# Editing a nanobody against a betaproteobacterial transcriptional regulator

The surface in question, on a transcriptional regulator from Betaproteobacteria, is mostly helical, with a few loop residues. It mixes aliphatic and aromatic side chains with polar ones and a lysine. The binder is a 122-residue nanobody. All structures and binding changes here come from computation, with nothing measured in the lab.

Target: MSQSSESVVTASTSTFEKTLLVVLGEASLEKPLLKLAKLMGALGYTVHDVRGGGSWGTRDALWEADRSIELKFICAPDVAHSMANAIIANYAEHFALSLYLSPVEVLRGHKF

Starting nanobody: QVQLQESGGGLVQAGGSLRLSCAASGSFFVVLDMGWYRQAPGKEREFVATISYGGSTNYADSVKGRFTISRDNAKNTVYLQMNSLKPEDTAVYYCAVETFNILTAEVEYPYWGQGTQVTVSS

In silico complex, binder last:
């Protein structure tokens, strides 16, 4: 029963390979980065308020009324890499931010 | 502000080929869409080809199958490979780019190059 159910579920549940781009940075970057991402082909996003720290210290913006955010984009690998490169090339020298990319599997490929 | 440098024009025999290049330079912008337009003497400037940041292309009917637009995003450069040239292709070819200004968060519609002459002799 479970083997048959797993086979049917697996056969009817397709996954698609996409790339997750995560941008951690100053809250002031939300509007310009979301606008840039839309123009470069991102179909959707999520935004979270976050706190964090690291080997270079705690990001004081979170703890002194200034906010940090996490932006997430799931898109085709080439779109995600192009966005990451554009953000690094144009923002990283002027603003505090960090980015990473991760492969992901999604269940509704056309939505990403 | 954005500066455009076009190259690759010249004189060529009908049936020949040329490759145009246009490089965008400057600070504080992302190049979005890029394209080529042309203007023959006494005529209005007309669309030739565009390419989006993601590589989607669009061509005027008069050049489909003969011209190929491409881009190198690392160099902010757009190319137009022109094959099977005809005397009707004689024109000044202009590069046009749409940019996103990273400081103002505004799209800045098109910057134009100075143009490069293409002359196709019979």

Numbering runs sequentially along each chain rather than by an antibody scheme. Edits are always to the nanobody, and each variant is built on and compared with the best design so far. The starting design has no reliable placement on the target.

1. V31S+L103F scores above the start and becomes the best design so far. The nanobody now takes a definite pose, with F103 in CDR3 against the target's F95, while S31 in CDR1 makes no consistent contact. Aromatic packing is a plausible reason, though the two edits are not tested apart.

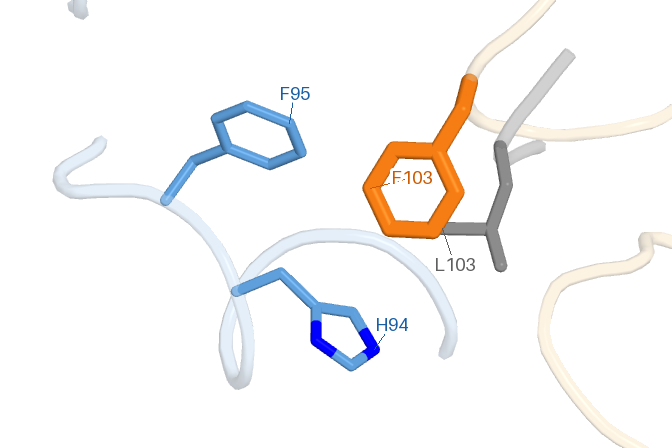
L103F beside target H94 and F95, with the old side chain gray, the new one orange and target residues blue, as in all close-ups. Each close-up shows one of several predicted models, with close polar atoms joined by dashes; the text follows the consensus of the predictions, so the two can differ.

2. Y53K+G54V, both in CDR2, is predicted to weaken binding sharply and is dropped. Y53 had rested on the target's M40, S82 and A86, with G54 grazing S82, and now no dependable pose remains. Lysine may be a poor substitute for a ring on this largely nonpolar patch.

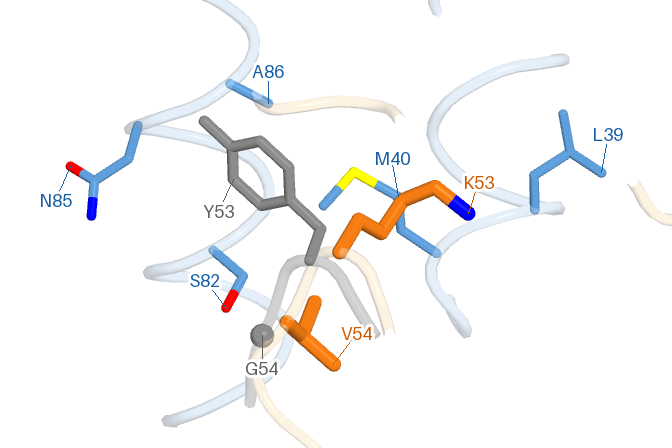
Y53K+G54V laid onto the earlier pose, near target M40, S82 and A86.

3. F28G+F29Y, in CDR1, is predicted to bind better and is carried forward. Position 28 gives up its contact with the target's H94, and Y29 only brushes target N90, as F29 did. Elsewhere, F103 picks up H94 and V30 meets target L36. Removing a bulky ring may let the loops settle differently.

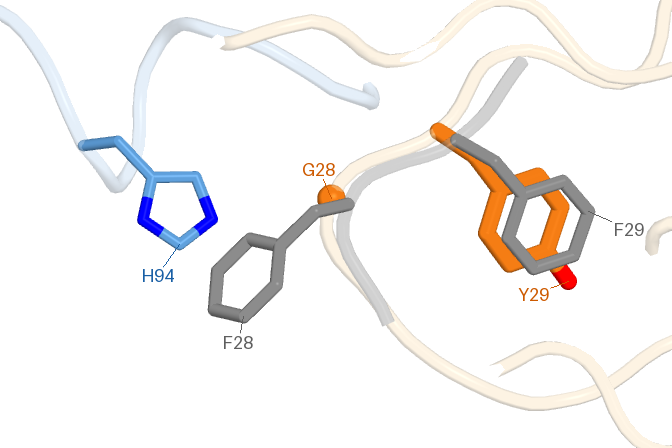
F28G+F29Y with target H94.

4. V30Y+I102Q scores far below the best design so far, and the model can no longer place the nanobody reliably. V30 had touched the target's L36 and N90, while I102 in CDR3 lay against target N90, Y91 and H94. Either extra bulk at 30 or a polar amide at 102 could spoil that packing.

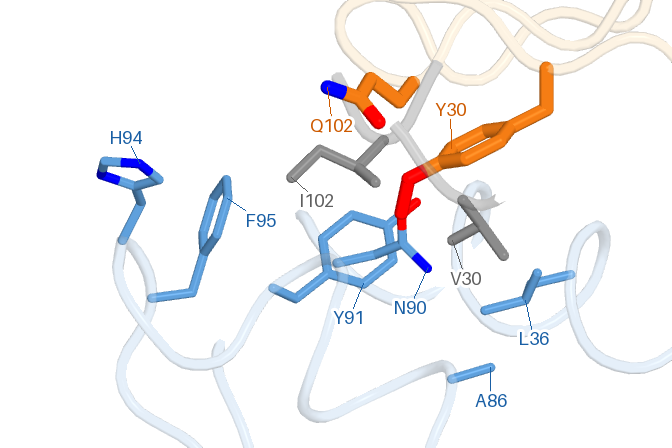
V30Y+I102Q near target L36, N90, Y91 and H94.

5. F100V+V107P, in CDR3, is predicted to destabilize the complex severely. F100 had spanned the target's P32, K35, L36 and L39, with V107 also on L39, and the pose is now uncertain. Valine probably covers too little of this helix face, and proline may distort the loop.

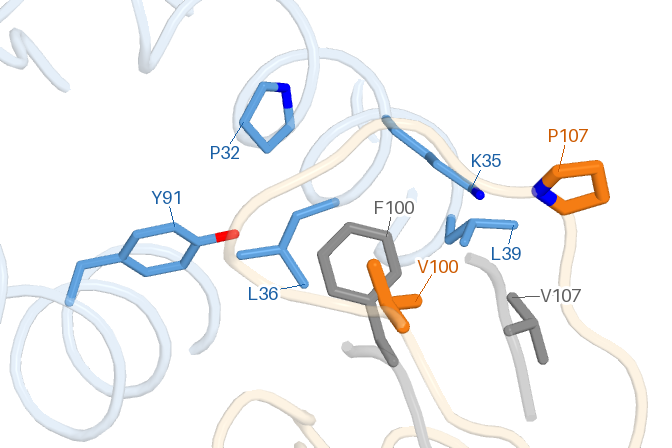
F100V+V107P near target P32, K35, L36 and L39.

6. D33G+G54T+I102F is predicted to strengthen binding, and all three edits are kept. The pose shifts. F102 retains the contacts with target N90 and Y91, including a backbone hydrogen bond to Y91, but trades H94 for L36, A86 and I87, a hydrophobic patch that should suit a phenyl ring. T54 skims target L39, M40 and G41, and position 33 still has no stable contact.

The neighbours move too. The G28 backbone now hydrogen-bonds to target N90, L32 meets target L39, V30 leaves L36 and N90 for M40, and Y53 loses S82. The gain belongs to the three edits as a set.

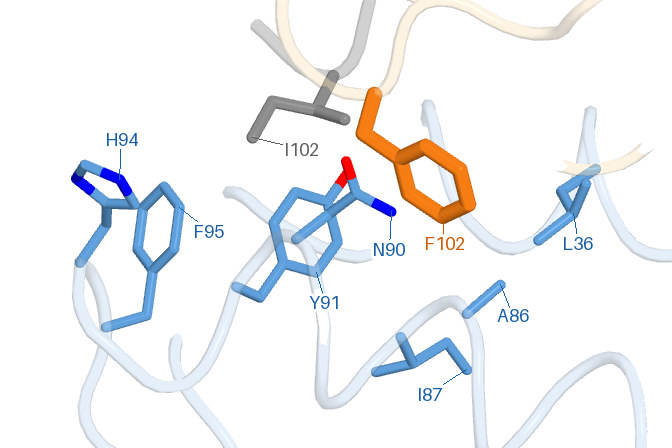
I102F among target L36, A86, I87, N90 and Y91.

7. With S52T+E98M, the design is predicted to bind worse, so both are discarded. Neither position, in CDR2 and CDR3 respectively, holds a contact with the target before or after, so the contacts do not explain the loss.

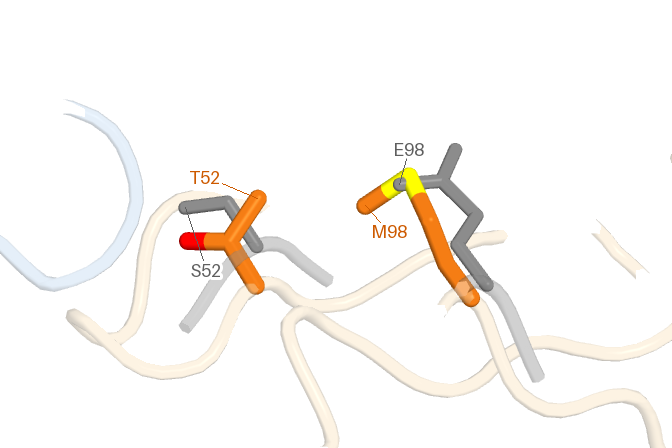
S52T+E98M, with no target residue close enough to draw.

8. T54G+F102I scores far below the best design so far. It reverses two edits from variant 6, and much of the older arrangement returns. I102 regains the target's H94 but lets go of L36, A86 and I87, G54 is back near S82, and the hydrogen bond from G28 to target N90 disappears. G33 is still present, so the earlier gain appears to need T54, F102 or both.

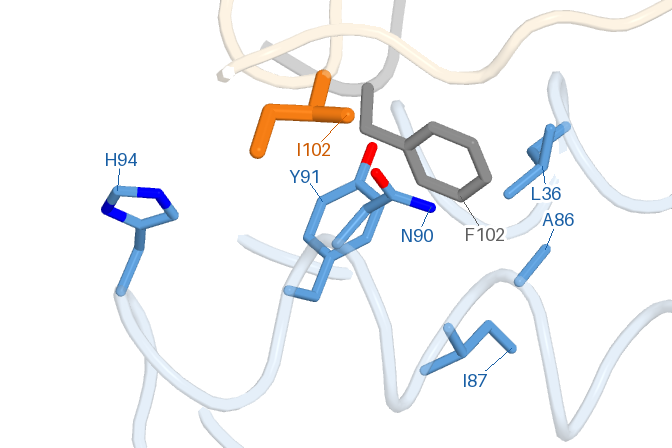
F102I near target L36, A86, I87 and Y91.

9. Y53R+F102G is predicted to weaken binding greatly and leaves no credible pose. It removes the ring that lay on the target's M40 and the one between L36 and I87. Arginine brings charge to a nonpolar contact, and glycine has no side chain to pack, so either could be responsible.

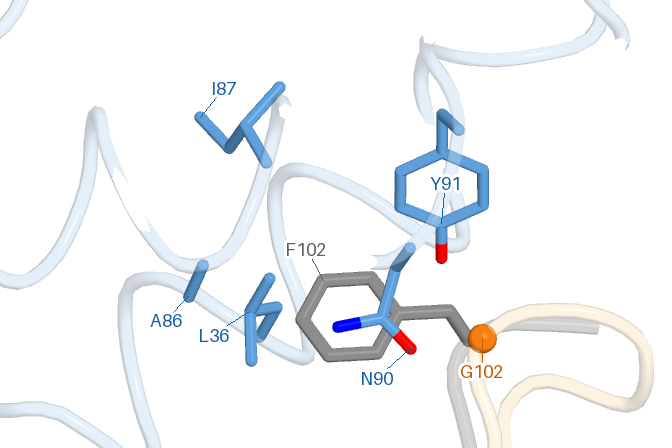
F102G near target L36, A86, I87, N90 and Y91.

10. For L32Y+E106Y, the model predicts a much less stable complex. L32 in CDR1 had sat against the target's L39, and E106 in CDR3 had formed a salt bridge with target K35. Tyrosine cannot supply that negative charge and may be too large at 32. The nanobody's placement becomes unreliable.

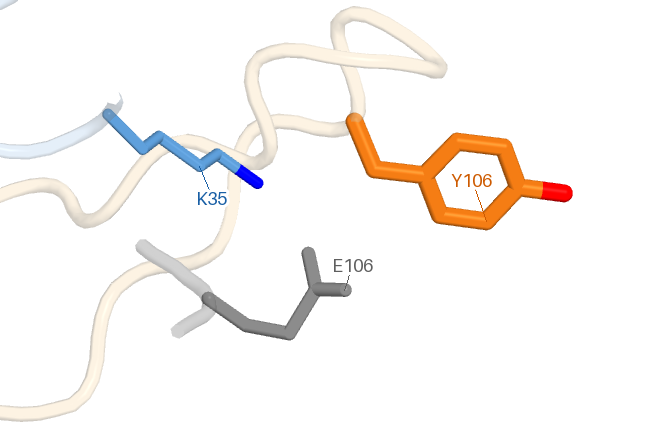
E106Y laid onto the earlier pose, beside target K35.

11. V30E+F102I is predicted to bind far worse, with no settled pose. The edits put a carboxylate where valine touched the target's M40, and again remove the ring at 102. Isoleucine there still allowed a pose in variant 8, which hints that glutamate adds its own penalty, although position 54 also differs.

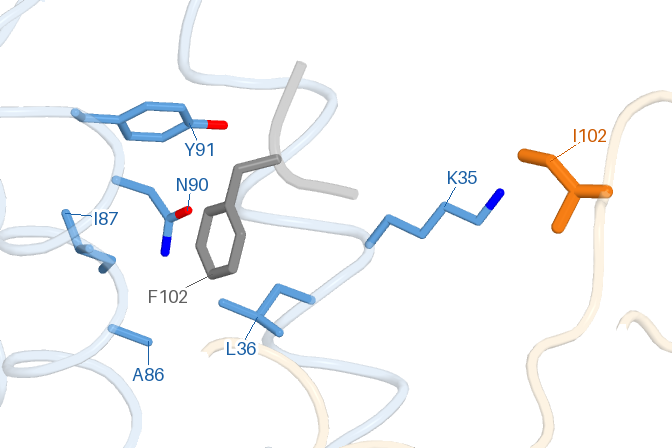
F102I laid onto the earlier pose, near target L36, I87 and Y91.

12. F100Y+F103H scores below the best design so far. Y100 stays on the target's K35, L36 and L39 and adds a hydrogen bond to the backbone of target P32. However, H103 does not hold target H94 as F103 did, and F102 slips off I87. The lost packing may outweigh the new bond.

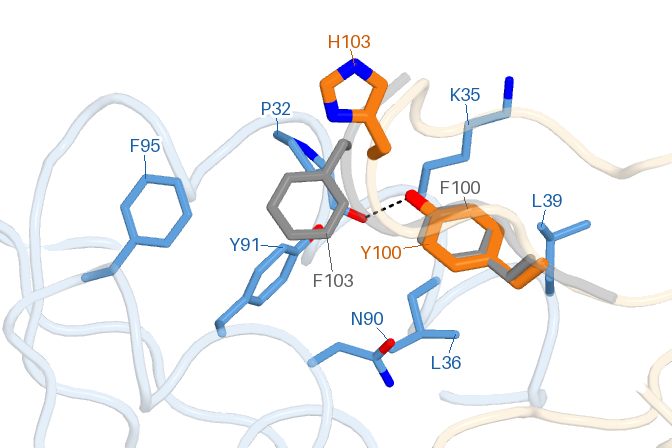
F100Y+F103H with target P32, K35, L36 and F95.

13. G28Y+F102N is predicted to destabilize the complex markedly, and no trustworthy pose is found. Asparagine is small and polar for the patch around the target's L36 and I87. A side chain at 28 may also hinder the backbone's close approach to target N90.

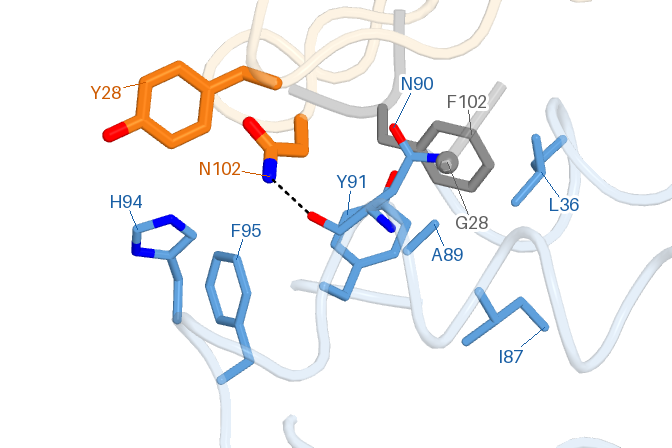
G28Y+F102N near target L36, I87, N90 and Y91.

14. G28L+F102L also scores far below the best design so far, again without a clear pose. Leucine keeps 102 hydrophobic, so greasiness alone may not replace the flat ring against the target's L36 and I87. The simultaneous loss of glycine beside target N90 leaves that reading open.

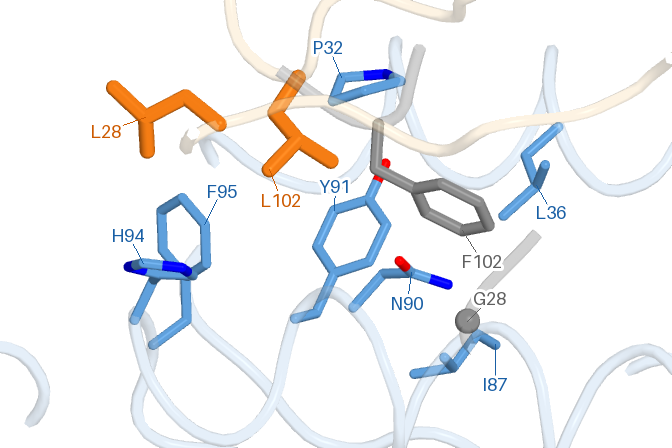
G28L+F102L near target L36, I87, N90 and Y91.

15. F100M+F102Y+F103Y is predicted to weaken binding substantially. These look like conservative edits, yet the pose becomes doubtful. Methionine swaps a rigid ring for a flexible chain over the target's L36 and L39, and the tyrosines add hydroxyls where plain rings met target I87 and H94. Their individual costs cannot be separated.

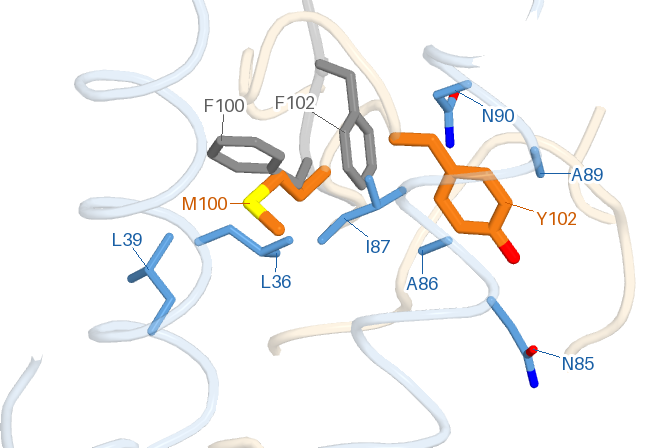
F100M and F102Y laid onto the earlier pose, near target L36, L39 and I87.

16. Y53W+F100G+F102H is predicted to bind much worse and has no convincing placement. It enlarges the ring on the target's M40, removes the one over K35, L36 and L39, and makes the one against I87 more polar. Weakening both broad CDR3 contacts together is a likely cause.

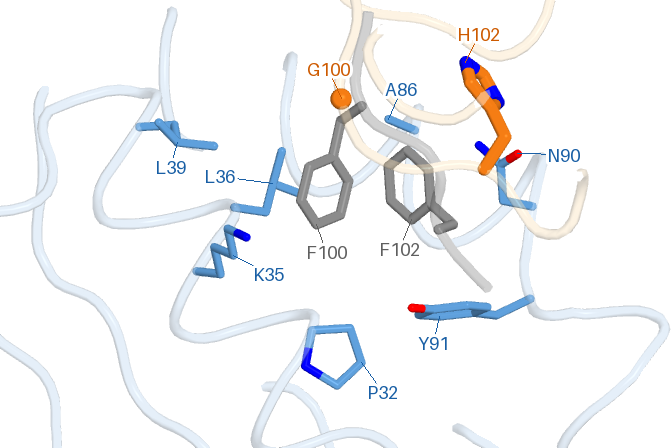
F100G and F102H laid onto the earlier pose, near target K35, L36, L39 and Y91.

17. Y53H+F100W scores far below the best design so far. H53 still lies on the target's M40, and W100 still covers target K35, L36 and L39. With the same partners retained, the contacts offer no explanation, though ring size or polarity may matter.

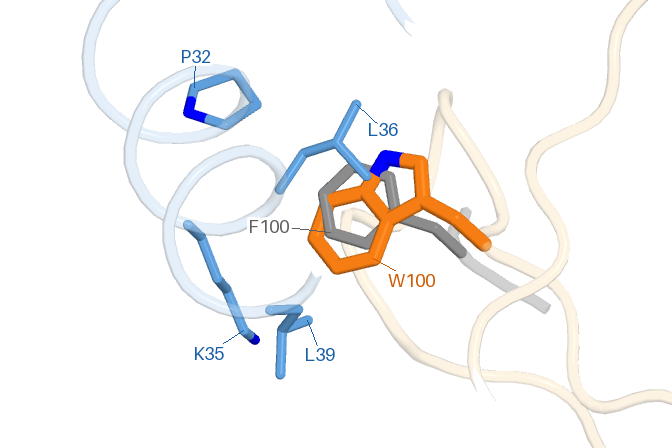
F100W over target P32, K35, L36 and L39.

The best design overall is variant 6, carrying F28G+F29Y+V31S+D33G+G54T+I102F+L103F. It scores far above the start, although its predicted interface is only moderately confident.

Final nanobody: QVQLQESGGGLVQAGGSLRLSCAASGSGYVSLGMGWYRQAPGKEREFVATISYTGSTNYADSVKGRFTISRDNAKNTVYLQMNSLKPEDTAVYYCAVETFNFFTAEVEYPYWGQGTQVTVSS

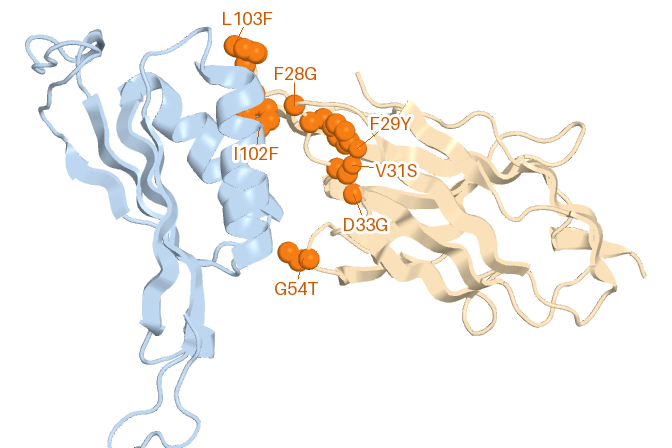
The final complex, target pale blue and nanobody pale orange, with side chains that differ from the start as orange spheres.

For this target, the predictions favor a hydrophobic interface led by CDR3. Phenylalanine is preferred at 100, over the target's K35, L36 and L39, and at 102, against L36, A86, I87, N90 and Y91, with a backbone hydrogen bond to Y91. A third phenylalanine, at 103, meets target H94. Further along the loop, A105 touches target P32 and hydrogen-bonds through its backbone to K35, the acidic E106 pairs with that lysine, and V107 covers target L39.

From the other loops, the predictions favor glycine at 28, its backbone bonded to target N90, modest aliphatic side chains at 30 and 32 on target M40 and L39, and tyrosine at 53, also on M40. They disfavor charge at 30 or 53, bulk at 28, 30 or 32, loss of the acid at 106, and replacing the CDR3 phenylalanines, even with other aromatics. Every variant combined edits, so these preferences are inferences from groups of changes.